# A nanobody against a Strongyloidea SCP domain-containing protein

The target was an SCP domain-containing protein from Strongyloidea.

Target sequence: MRSILLVCLIATAYAGICPSNGGMNDQIRQKFLDVHNELRSLVANGKAKDGYGDYAPRAAAMNKLHSNTKGLGENIYMSSAAYDPVKAAEDASRSWFGELAQKGVGKDLTFSMKLFNNHVGHYTQMVWQSTKVIGCAVQSCPKMSLAVCNYKEAGNMLNAKIYETGTPCSKCPGGCSEGLCVV

Starting nanobody, numbered sequentially along the chain: QVQLQESGGGLVQAGDSLRLSCAASGRGIVLSAAGWFRQAPGKEREFVAASNTGTSYADSVKGRFTISRNNAKNTVYLQMNSLKPEDTAVYYCVAVLLRVNEVTLRVITLVYWGQGTQVTVSS

All structures and outcomes here were computed, not measured, and real binding may differ.

## Trial 1: G28N

With G28N in CDR1, predicted affinity was higher. Glycine had only grazed target F116, whereas asparagine rested against target M113, probably extending the interface. Binder R106 also gained a hydrogen bond to the backbone of target G155. This design became the parent sequence.

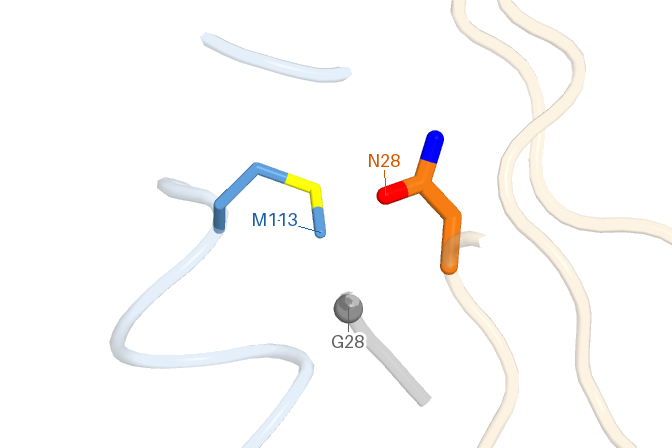
G28N beside target M113, with the old side chain in gray, the new one in orange and target residues in blue. In every panel, a dashed line is a polar contact in that particular model; only those that persist from model to model count as bonds in the text.

## Trial 2: L105R

The CDR3 replacement L105R was predicted to be harmless, and the parent sequence was kept. Arginine preserved leucine's packing and backbone hydrogen bond with target L158 and also reached M157, while binder R106 lost its bond to target G155. Backbone pairing needs no particular side chain, which may explain the tolerance.

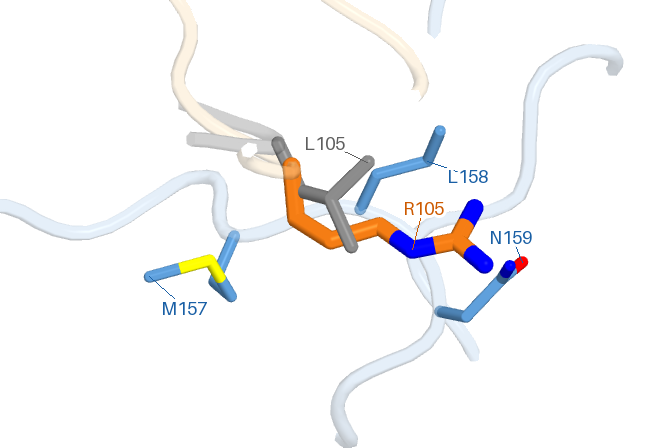
L105R with target M157, L158 and N159.

## Trial 3: N52D

N52D in CDR2 lowered predicted affinity and was discarded. Aspartate retained the contact with target Y77 and the hydrogen bond to the M78 backbone, but no longer packed against M78. The binder shifted, and its T53 lost hold of target S95. A negative charge may be poorly accommodated against this strand.

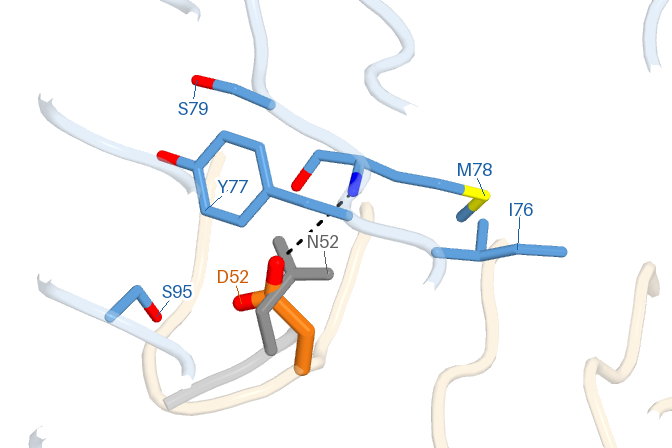
N52D with target I76, Y77, M78, S79 and S95.

## Trial 4: L98T and R99W

Combining L98T and R99W in CDR3 gave a design expected to be a much weaker binder, and it was dropped. Threonine still met target F116, and tryptophan, like arginine, hardly reached it. The losses lay elsewhere, including hydrogen bonds from binder S32 to target H122 and from binder W113 to target G16. A change in loop shape is possible, but neither replacement was tested alone.

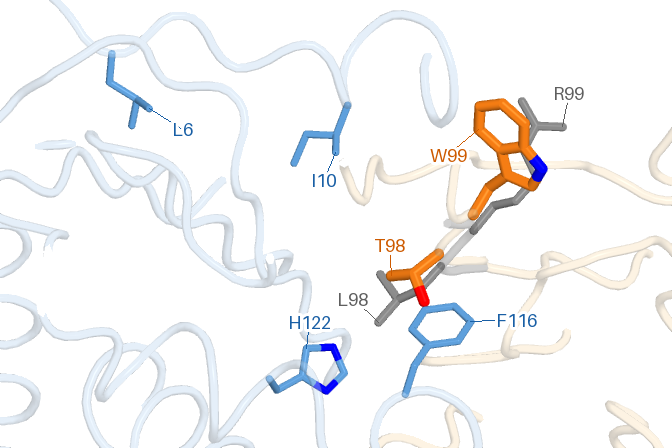
L98T and R99W with target L6, I10, F116 and H122.

## Trial 5: T104Y and L110R

Together, T104Y and L110R in CDR3 were predicted to be very harmful and were not retained. Position 104 only skimmed target M157 before and after, and position 110 had no lasting contact in either form. Binder F47, N52 and R106 each lost an interaction, but local contacts did not explain why.

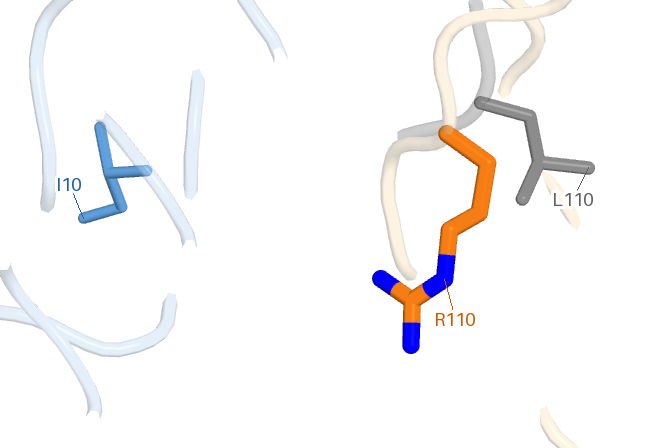
L110R with target I10.

## Trial 6: V30S and N52D

Predicted affinity fell sharply with V30S in CDR1 and N52D in CDR2, so the parent sequence stood. Serine stayed against target F116 but exchanged valine's packing against H119 for a hydrogen bond. Aspartate again gave up packing against target M78. The drop exceeded that for N52D alone, suggesting that, at least alongside aspartate, a polar contact was a poor substitute for valine's nonpolar surface.

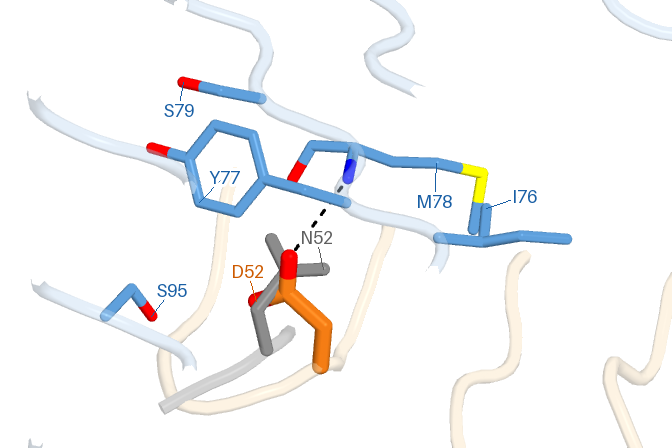
N52D with target I76, Y77, M78, S79 and S95.

## Trial 7: S32G and Y57L

S32G in CDR1 and Y57L in CDR2 yielded a design expected to be a stronger binder. Glycine surrendered serine's hydrogen bond to target H122, while leucine, like tyrosine, merely brushed target S80. Despite some lost packing in CDR2, binder T53 gained a backbone hydrogen bond to target S95 and contact with G98, and binder V107 paired backbones with target N156. The smaller residues may have let the loops settle, though their contributions could not be separated. Both entered the parent sequence.

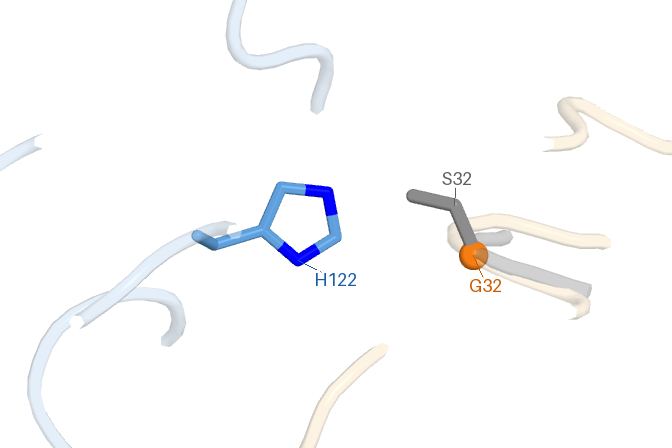
S32G with target H122.

## Trial 8: N52D and L105M

N52D with L105M gave a much lower predicted affinity, and neither was kept. Methionine reproduced leucine's interactions with target L158. Aspartate, however, lost asparagine's grip on target Y77 and the M78 backbone, and binder T53 lost its backbone bond to target S95. This pointed toward position 52, without excluding a cost from methionine.

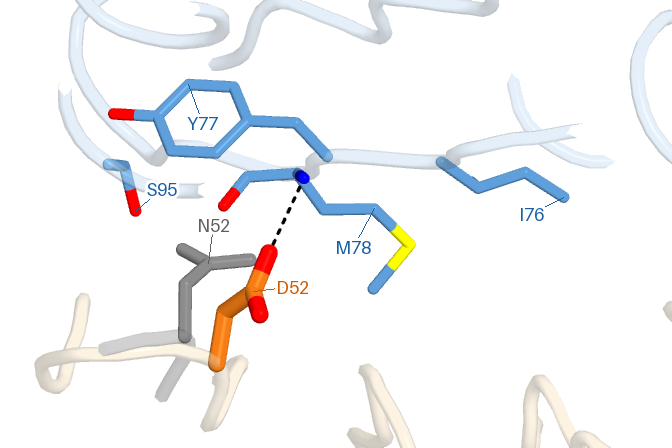
N52D with target I76, Y77, M78 and S95.

## Trial 9: N52G

N52G was predicted to be harmful and was set aside. Without a side chain, the position lost both target Y77 and the bond to M78, and neighboring T53 loosened from target S95 and G98. Avoiding a charge thus seemed insufficient, as asparagine itself appeared to support the loop.

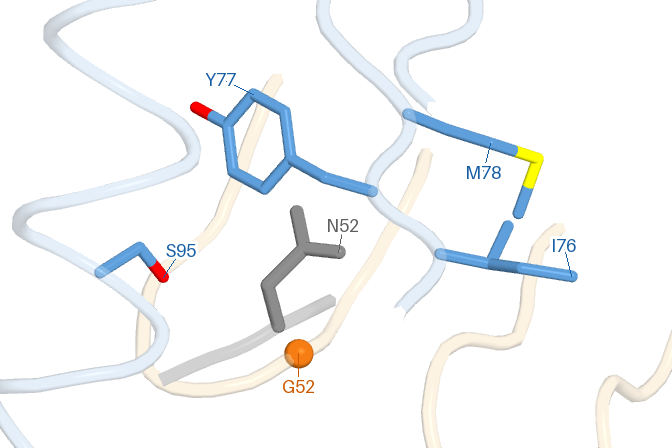
N52G with target I76, Y77, M78 and S95.

## Trial 10: A33Y

The design carrying A33Y in CDR1 was expected to be a far weaker binder and was discarded. Alanine had lain just at the reach of target I76 and M78. Tyrosine pressed against these and Y77 and hydrogen-bonded to target S95. Meanwhile, binder N52 lost its contacts and T53 its backbone bond to target S95, suggesting that the ring crowded out CDR2.

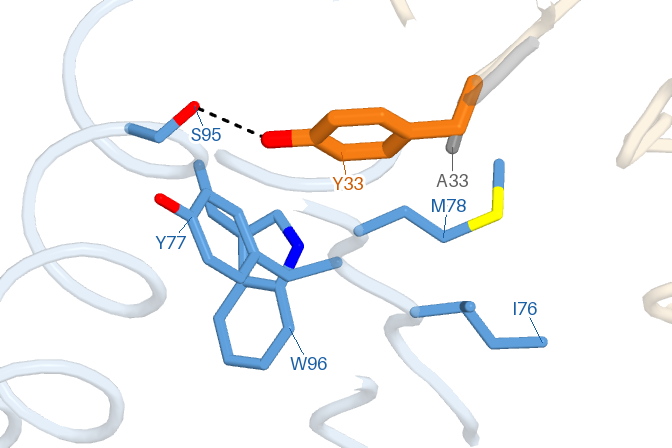
A33Y with target I76, Y77, M78, S95 and W96.

## Trial 11: V30F and G54H

V30F in CDR1 and G54H in CDR2 greatly reduced predicted affinity and went no further. Phenylalanine kept target F116 and H119 but traded N117 for H122. Histidine packed and hydrogen-bonded with target Y77, where glycine had only grazed S95. Binder L31 lost its backbone bond to target H119, so either ring, or both, may have displaced the loops.

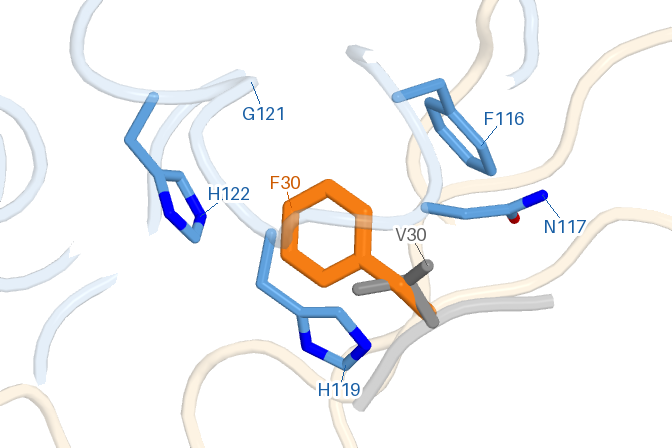
V30F with target F116, N117, H119, G121 and H122.

## Trial 12: V94Y and T109K

The CDR3 pair V94Y and T109K was predicted to be strongly harmful, leaving the parent sequence unchanged. Tyrosine met target M78 as valine had. Lysine kept threonine's contact with target I76 and added packing against E74 and a hydrogen bond to its backbone. Binder T53 again loosened from target S95 and G98, perhaps because the added bulk altered the binder's seating.

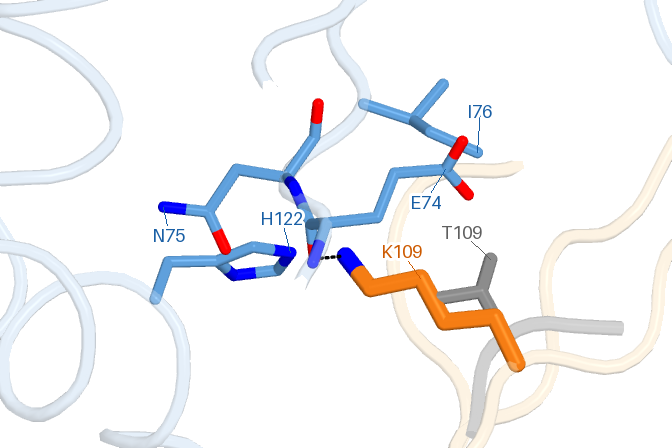
T109K with target E74, N75, I76 and H122.

## Trial 13: V96A

V96A in CDR3 left predicted affinity about the same and was not adopted. Alanine still touched target I76, and binder T109 gained a hydrogen bond to the backbone of target E74. A small nonpolar side chain apparently sufficed.

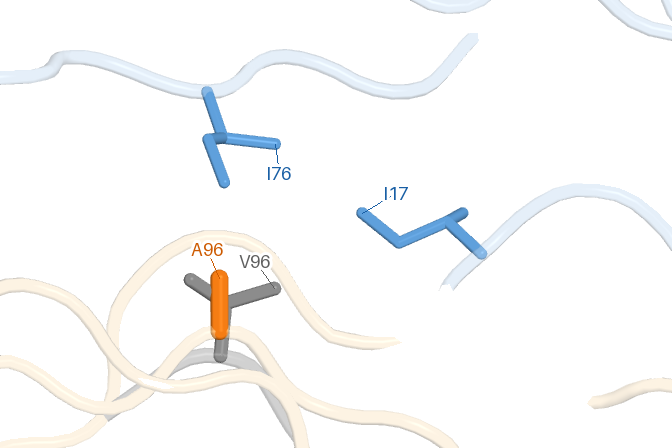
V96A with target I17 and I76.

## Trial 14: A50L

With A50L in CDR2, the nanobody was expected to be a much weaker binder, and alanine was retained. Leucine extended alanine's contact with target M78 to S79. However, binder F47 and S56 both lost target S79, and S56 lost its bond to the backbone of target S80. The larger side chain probably wedged its neighbors off the strand.

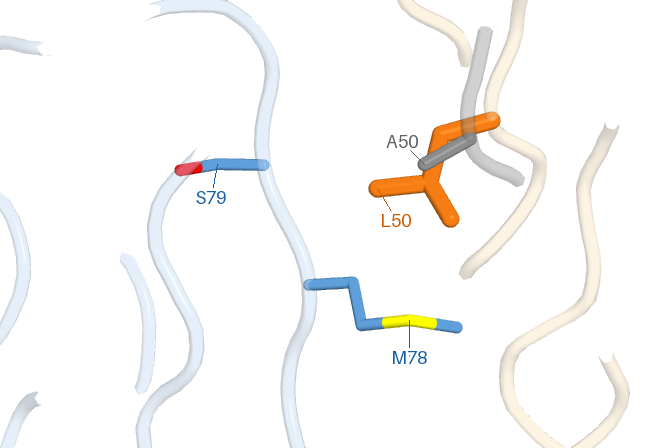
A50L with target M78 and S79.

## Trial 15: V111N

V111N in CDR3 was predicted to be harmless but was not carried forward. Asparagine kept valine's contact with target Y14 and lost I17. Binder V107 and W113 lost hydrogen bonds, while T109 gained one to target E74. Nonpolar packing here seemed dispensable.

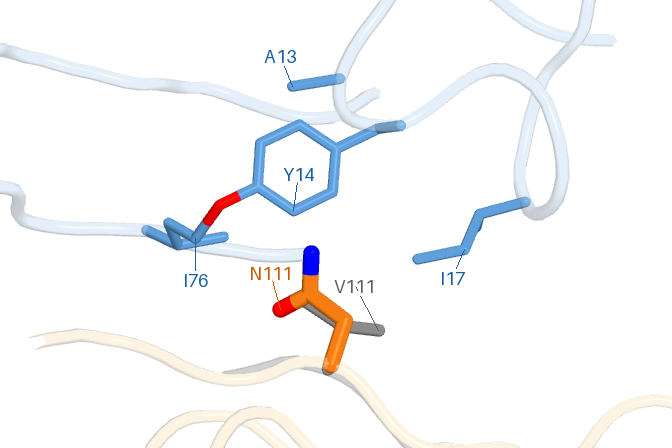
V111N with target A13, Y14, I17 and I76.

## Trial 16: N28R

Predicted affinity was essentially unchanged by N28R, so asparagine stayed. Arginine also lay against target M113, and extra CDR3 contacts with target L158 and E74 brought no clear benefit. Reaching M113 may have mattered more than which side chain did so.

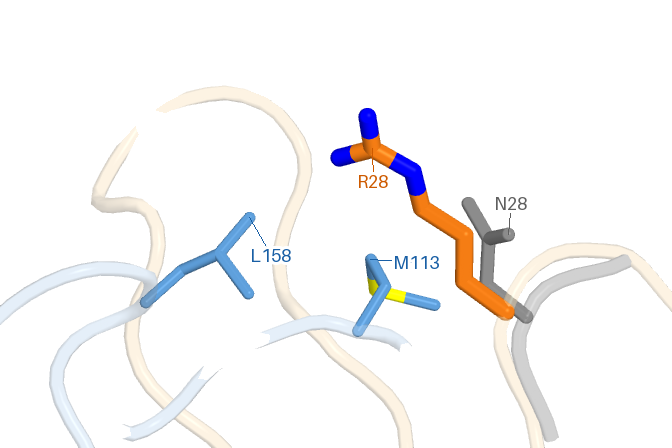
N28R with target M113 and L158.

## Trial 17: V100F

V100F in CDR3 was predicted to be harmful and was dropped. Phenylalanine kept valine's contacts with target M113 and F116 and added L158. Yet binder N28 lost target M113, and binder V107 lost its backbone pairing with target N156. The ring suited this nonpolar patch chemically but was probably too large.

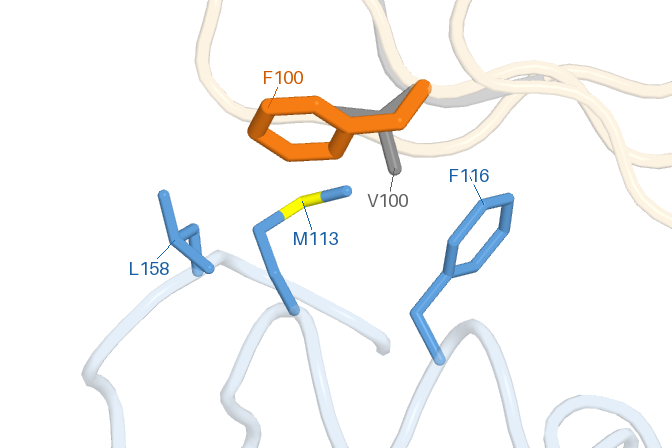
V100F with target M113, F116 and L158.

## Trial 18: N52I

N52I lowered predicted affinity, and the parent sequence was kept. Isoleucine held target Y77 and reached H122, but its side chain could not hydrogen-bond to the M78 backbone. Binder T53 also lost its backbone bond to target S95. Nonpolar bulk apparently could not replace the neutral amide.

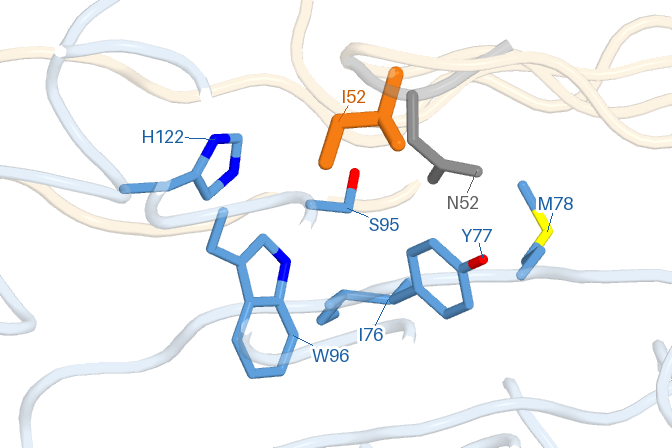
N52I with target I76, Y77, M78, S95, W96 and H122.

## The best design and what the target wants

The best design came from trial 7 and carried G28N, S32G and Y57L. Its predicted affinity was much higher than that of the starting nanobody, with moderate confidence in the modelled interface.

Final sequence: QVQLQESGGGLVQAGDSLRLSCAASGRNIVLGAAGWFRQAPGKEREFVAASNTGTSLADSVKGRFTISRNNAKNTVYLQMNSLKPEDTAVYYCVAVLLRVNEVTLRVITLVYWGQGTQVTVSS

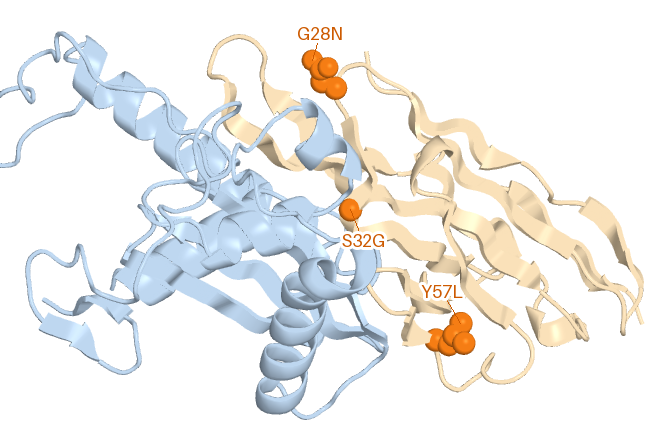
The final complex, with the target in pale blue, the binder in pale orange and side chains that differ from the start as orange spheres.

Along the target's I76–S80 strand, the predictions favored a close fit: small residues at binder positions 33 and 50, and asparagine at 52, bonded to the backbone of target M78. Aspartate, glycine and isoleucine all fared worse there. Many weaker designs also disturbed binder T53 at the target's S95 helix. Framework residues completed the modelled surface, with binder F37 and F47 against target M144, binder E46 in a salt bridge with target K143, and binder W113 against target G16 and I17.

Around target M113, F116 and H119, the predictions favored moderately sized nonpolar residues, clearly for binder V100 and more tentatively for V30 and L98, plus a side chain at 28 that reached target M113. Binder L105 and V107 paired backbones with target L158 and N156. Binder positions 96, 105 and 111 tolerated the single replacements tried, while G32 and L57 were supported only as a pair.

The main thing to avoid was extra bulk at the snug positions 33, 50 and 100, where larger side chains gained contacts of their own, cost their neighbors others, and lowered predicted affinity.